Our starting design is a minibinder of 71 residues in three helices, and its target is a DUF3024 domain-containing protein from Flavobacteriaceae.

Here is the target: MQIDLVSKLTHDYLASRLAPNQKKEDQNIFFTYENQTLEIYSIMEGFDGTSVKFPNAKAKRIKSKGIWKVYCMGQSMKWELYKPHSEVKDINEFLKLIDKDKYTMFWS

And here is the starting binder: SRPYYVFMLHNLNKLKRIAREKGDDSEEVQAMAAEMTDFAKALVAGEKLSAATYDRIVDKSNVLIARTAAQ

A model of the two together, with the target as the first chain:
């Protein structure tokens, strides 16, 4: 099976976020990459004990411009353009941007 | 109503994380708690979040959200 560069970089990043004593099976942050769109999401525990998905960050490839547009989740659960830094050149820049999370807009 | 519940759950988890990192009494935590409380109250007033769900959010909080909500 071939793994594209976007998926490999994202997987490696999410693995690096695990706490030193956290088991891989306890990982609660995941991603999908399809249709030129990378979405990173987390699984939260609801008040009734059920699993609840929260989409944390999105990068959408704009091939004609050679960029990725960056989105964060808004209060009504709709994607909003990340106005502080809405475009990045590659996925490494995207991952650094969301890791810094300067305005606490991505991570739960 | 479920979209707002999900976003409030995210906010509660974020508030807990930042409180753990910066302390319950920090200005950032207090500002976040106040903003979250104002948002939740507005949702209840607009019938987009039930009062029972609001009470559960307050009850489940391990940070100062309950203090601002009880005023």
């Amino acid at each position: 099976m071939q793994i594209d560069l976007v998926s490999k970089l994202t997987h490696d990043y999410l693995a690096s976020r695990l706490a030193p004593n956290q088991k891989k099976e306890d990982q609660n942050i995941f991603f999908t990459y399809e249709n030129q769109t990378l979405e990173i999401y987390s699984i939260m525990e609801g008040f009734d004990g059920t699993s609840v998905k929260f989409p944390n960050a999105k990068a959408k490839r704009i091939k004609s411009k050679g960029i990725w547009k960056v989105y964060c989740m808004g209060q009504s659960m709709k994607w909003e353009l990340y106005k502080p830094h809405s475009e990045v050149k590659d996925i490494n820049e995207f991952l650094k941007l969301i890791d810094k999370d300067k305005y606490t807009m991505f991570w739960s | 109503s479920r979209p707002y519940y999900v976003f409030m759950l995210h906010n509660l988890n974020k508030l807990k994380r930042i409180a753990r990192e910066k302390g319950d009494d920090s200005e950032e935590v207090q500002a976040m708690a106040a903003e979250m409380t104002d948002f939740a109250k507005a949702l209840v007033a607009g019938e987009k979040l039930s009062a029972a769900t609001y009470d559960r959010i307050v009850d489940k909080s391990n940070v100062l959200i309950a203090r601002t909500a009880a005023q």

Every structure and outcome we discuss is a computed prediction, and none comes from an experiment.

The binder sits mainly on helix 1. Its P3, V6 and F7 gather around the target's M77, its L9 and H10 lie against the target's M44, and its K14 and R17 hydrogen-bond to backbone near the target's C-terminus. A target loop presents F47 to helices 1 and 3. Each step starts from the best design so far, which we'll call the parent sequence.

## Step 1: V44L

If V44L is introduced, the predicted verdict for binding is improvement. Neither valine nor leucine at this helix 2 position keeps a steady hold on the target at this stage, so the contacts don't explain the gain. We carry L44 forward.

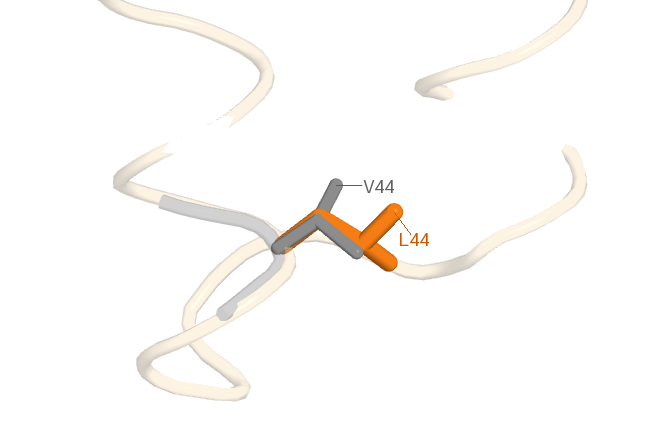
V44L, with no target residue near enough to draw; in these close-ups the old side chain is gray, the new one orange and target residues blue. The close-ups each come from a single predicted structure, whose polar contacts are dashed; some don't hold up in repeat predictions, and the text doesn't count them.

## Step 2: T53F

Next is T53F, and the prediction is a binder likely looser than the parent sequence. Threonine, on helix 3, only grazes the target's F47, whereas phenylalanine rests against it. But the binder's Y4 loses the target's S76, and its L9 loses the target's G46. Making room for the ring may displace helix 1. We keep T53.

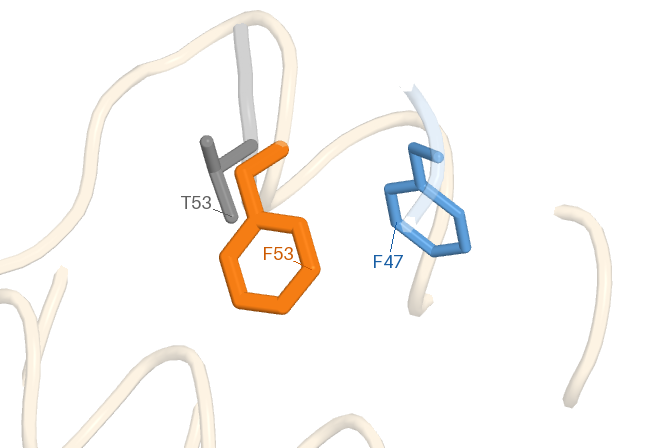
T53F beside the target's F47.

## Step 3: L9M and R17K

For the variant with L9M and R17K, computed affinity falls far below that of the parent sequence. On helix 1, L9 had nestled against the target's M44, G46, F47 and V52, while R17 hydrogen-bonded to the backbone of the target's W107 and S108. Both substitutions look conservative, yet the binder can no longer be placed reliably. We can't divide the blame, and we keep neither.

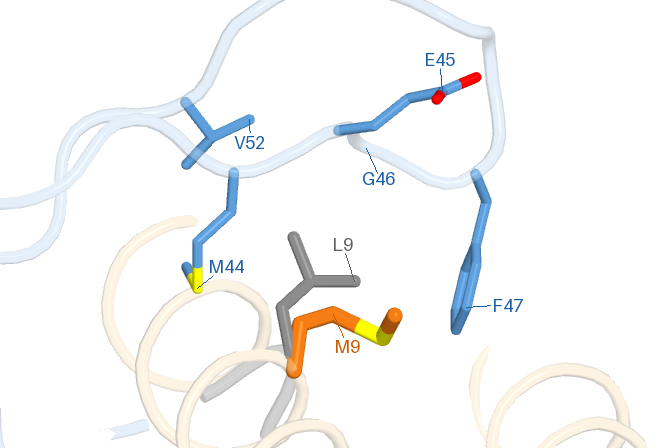
L9M laid onto the earlier design's pose, with the target's M44, G46, F47 and V52.

## Step 4: V6H

It would seem that V6H leaves predicted affinity much lower. Histidine keeps valine's contacts with the target's V52 and M77, and even adds a hydrogen bond to the backbone of the target's K53. Perhaps that bond cannot repay the cost of putting a larger, polar ring between greasy side chains. V6 stays.

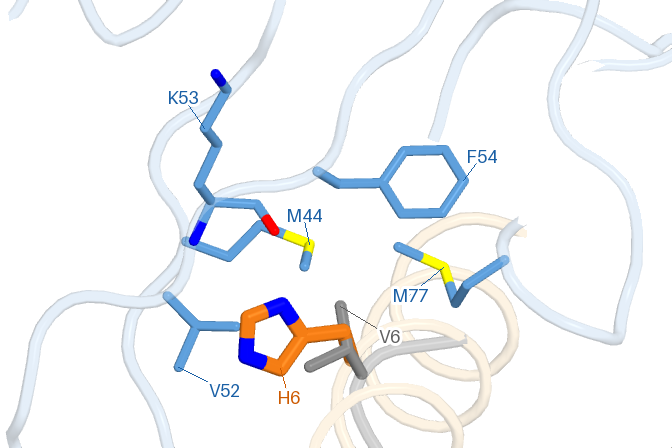
V6H among the target's V52, K53, F54 and M77.

## Step 5: V6L and F7M

With V6L and F7M in place, modelled binding is much weaker than for the parent sequence. Leucine still meets the target's V52 and M77. Methionine retains the target's F54, Q75 and M77, but misses M73 and G74, which the phenylalanine ring reached.

Contacts shift elsewhere too: the binder's N11 gains a hydrogen bond to the target's Q75, while its L9 and H10 lose the target's V52 and M44, respectively. Helix 1 may be sitting less snugly, though either substitution could be responsible. Both are dropped.

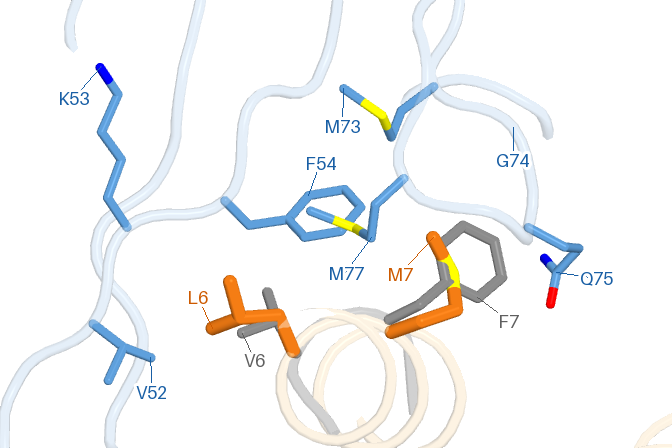
V6L and F7M with the target's V52, F54, M73, G74, Q75 and M77.

## Step 6: R17G

Once R17G is made, the binder is expected to grip far more loosely than the parent sequence does. Glycine has no side chain to reach the backbone of the target's W107 and S108, and no dependable pose emerges. Losing those hydrogen bonds is a plausible cause, though glycine can also destabilize a helix. We keep R17.

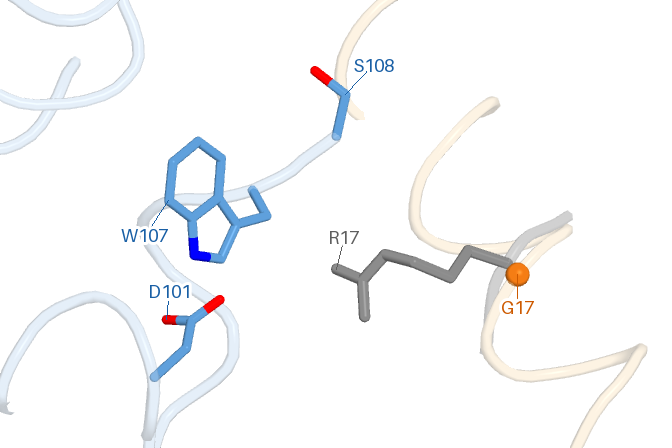
R17G laid onto the earlier design's pose, near the target's D101, W107 and S108.

## Step 7: H10Y

If we introduce H10Y, the forecast for binding is severe impairment. Histidine lies against the target's M44, F54 and S108 and hydrogen-bonds to S108. With tyrosine, the binder's placement becomes uncertain. The longer ring probably cannot fit the same space while making the same bond, so H10 remains.

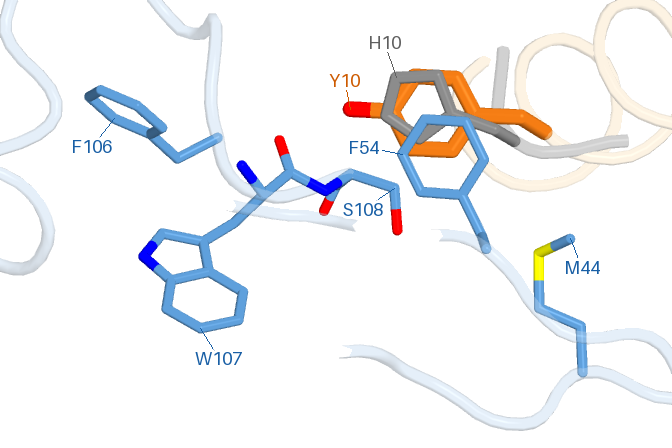
H10Y with the target's M44, F54, W107 and S108.

## Step 8: I18V and T68V

For I18V with T68V, the prediction reads: likely much tighter than the parent sequence. Position 18, on helix 1, just brushes the target's T104 before and after. Position 68, on helix 3, has no lasting target contact either way.

The contacts change elsewhere. The binder's T37, A40 and K41, all on helix 2, now meet the target's F47. Meanwhile its Y4, Y5 and F7 give up packing against the target's S76, F47 and M73, respectively. This suggests that the bundle settles differently on the target, but we can't credit either substitution alone. Both join L44 in the parent sequence.

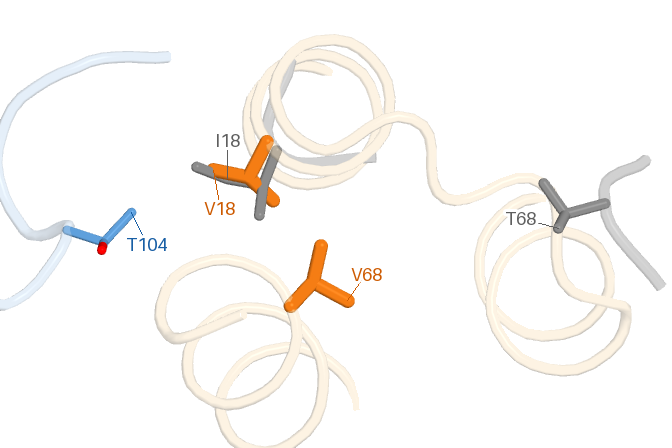
I18V and T68V, with the target's T104.

## Step 9: A69R

For the A69R variant, predicted affinity stays about level. Alanine, near the end of helix 3, hardly reaches the target's T104. Arginine hydrogen-bonds to the target's backbone at K100, D101 and K102, leans on K102 and T104, and bonds to T104 as well. Why no gain? Exposed polar bonds compete with water, and pinning down a flexible side chain may cancel what is left. A69 stays.

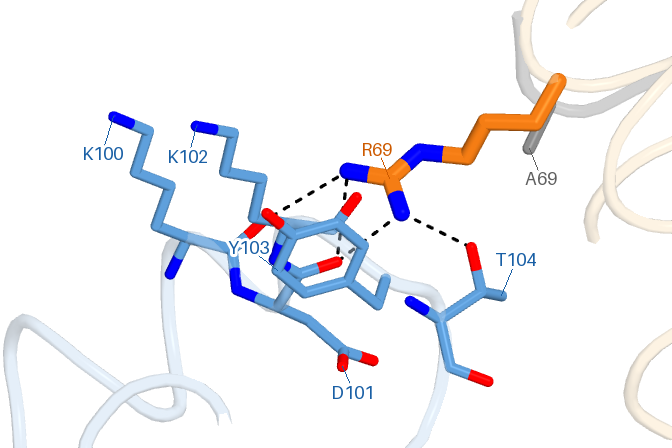
A69R alongside the target's K100, D101, K102 and T104.

## Step 10: K14Y

K14Y appears to leave computed affinity lower. Lysine, on helix 1, touches the target's T104 and S108 and hydrogen-bonds to the T104 backbone. Tyrosine trades that bond for one to the target's D101 and adds packing against W107. However, the binder's R17 loses its bond to the target's W107 backbone, so the ring may be crowding its neighbor. We keep K14.

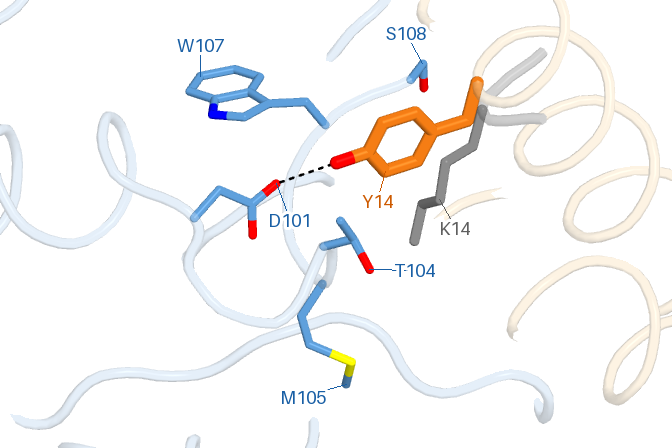
K14Y with the target's D101, T104, W107 and S108.

## Step 11: K41N

With K41N in place, predicted binding is about the same as for the parent sequence. Lysine on helix 2 lies against the target's F47, which the shorter asparagine only skims. That contact seems dispensable, perhaps because other binder residues still surround the ring. The parent sequence is unchanged.

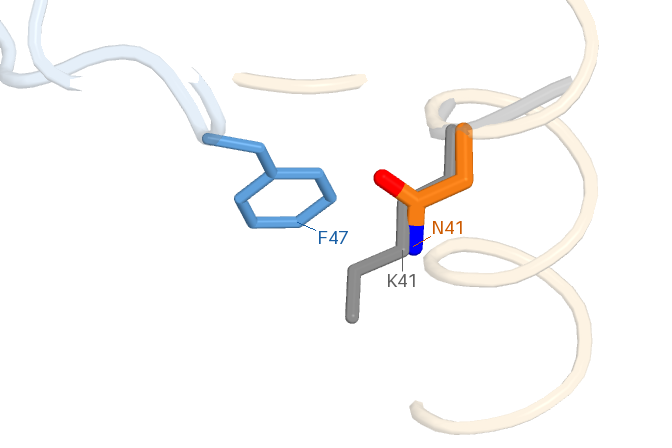
K41N next to the target's F47.

## Step 12: F7T and V58L

Once F7T and V58L are made, the modelled grip is far looser than that of the parent sequence. F7 had spanned the target's F54, G74, Q75 and M77, and V58, on helix 3, had touched Q75. Neither replacement holds a steady contact, and the binder's D55 loses its hydrogen bond to the target's Q75. A small, polar threonine plausibly leaves this patch uncovered, but V58L may contribute too. We take neither.

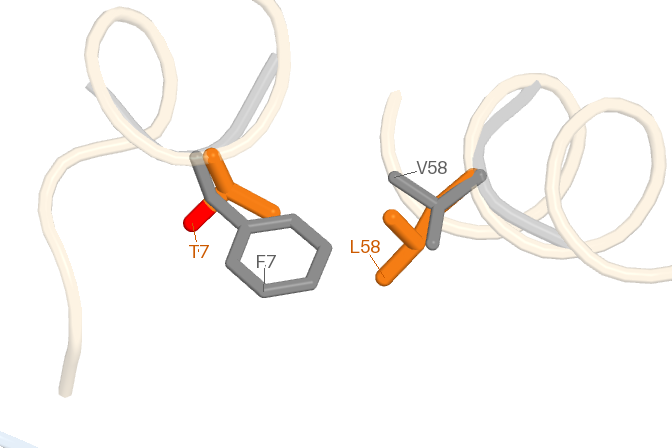
F7T and V58L, with the old binder laid onto the new pose and no target residue near enough to draw.

## Step 13: L9F and K14R

If L9F and K14R go in together, binding is predicted to suffer badly. In the parent sequence, L9 fits among the target's M44, F47 and V52, and K14 bonds to the target's T104 backbone. The variant has no trustworthy pose from which to read new contacts. Phenylalanine might overfill leucine's space, but we can't separate that from the arginine's effect. Both are set aside.

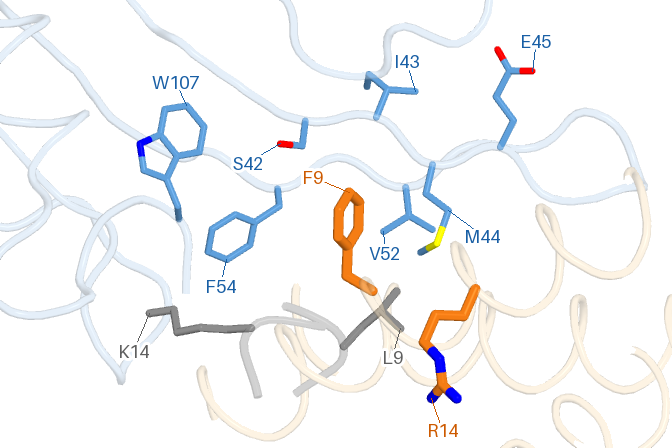
L9F and K14R with the target's M44, V52, F54 and W107.

## Step 14: L12Q

The prediction for L12Q is a binder likely on par with the parent sequence. Glutamine rests on the target's F47 as leucine did, and the binder's Y5 regains its packing against that ring. This helix 1 position seems able to accept a polar tip on a side chain of similar size. With no clear gain, L12 stays.

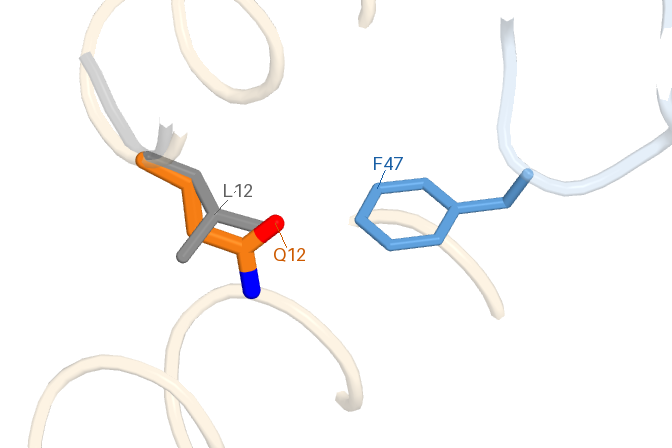
L12Q beside the target's F47.

## Step 15: K14A

For the K14A variant, expected affinity holds roughly level. Alanine still touches the target's S108, but gives up lysine's packing and backbone bond at the target's T104. Those contacts apparently add little, which supports the idea that tyrosine's trouble here was its bulk. The parent sequence retains K14.

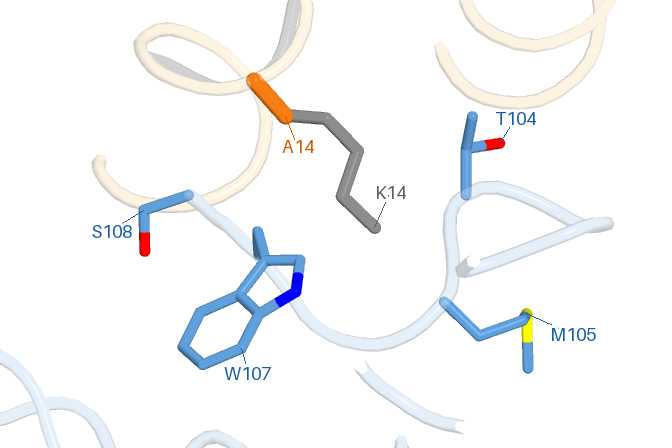
K14A with the target's T104, M105, W107 and S108.

## Step 16: P3D and K14A

It would seem that P3D with K14A leaves predicted affinity far lower. P3 had rested on the target's M77, and K14 on its T104 and S108, but now the binder finds no convincing placement. Because K14A alone changed little, suspicion falls on P3D, at least in this pairing. A charged aspartate is probably a poor partner for the target's nonpolar methionine. Neither substitution is kept.

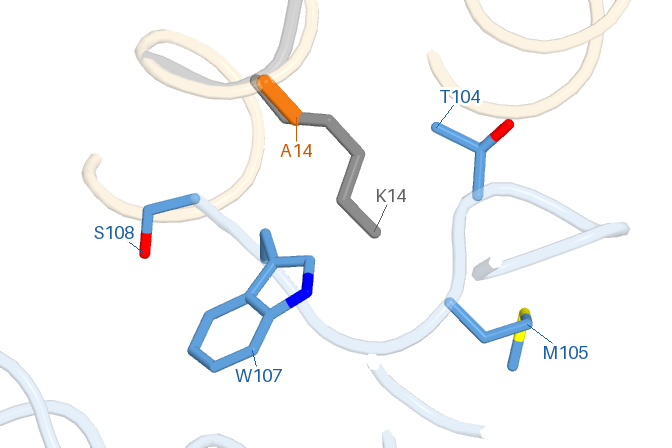
K14A laid onto the earlier design's pose, with the target's T104, M105, W107 and S108.

## The resulting design

The best design overall is the one from step 8, carrying I18V, V44L and T68V, and it is predicted to bind far better than our starting design.

Here is its sequence: SRPYYVFMLHNLNKLKRVAREKGDDSEEVQAMAAEMTDFAKALLAGEKLSAATYDRIVDKSNVLIARVAAQ

Its interface is modelled with confidence. The binder's L44, which had no steady partner when introduced, now lies against the target's F47 and D48.

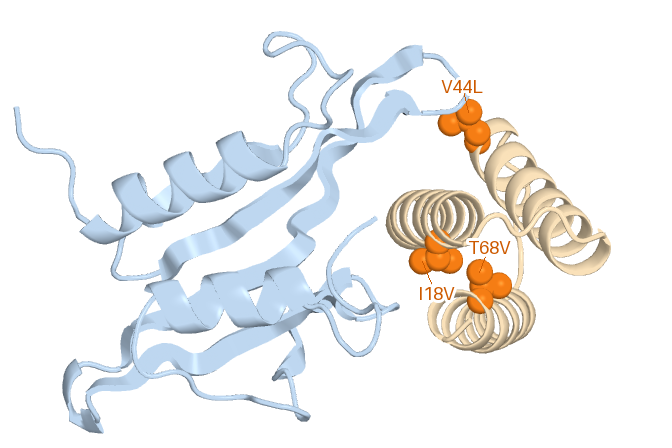
The whole final complex, with the target pale blue, the binder pale orange and the side chains changed by I18V, V44L and T68V as orange spheres.

So what does this target want? The predictions favor a closely fitted nonpolar face on binder helix 1: proline at 3, a compact valine at 6, an aromatic ring at 7 and leucine at 9, covering the target's M44, F47, V52, F54 and M77. The evidence for positions 3, 7 and 9 comes from paired substitutions. They also favor histidine at 10 and arginine at 17 for hydrogen bonds to the target's C-terminus. In the best model, helix 2 closes on the target's F47 and helix 3 meets its Q75 and T104.

Binder positions 12, 41 and 69 look more forgiving, and 14 tolerates alanine. The predictions discourage charge at 3, a larger polar ring at 6, glycine at 17, and bulkier aromatics at 10, 14 or 53. Above all, they favor preserving the fit of helix 1 over adding contacts for their own sake.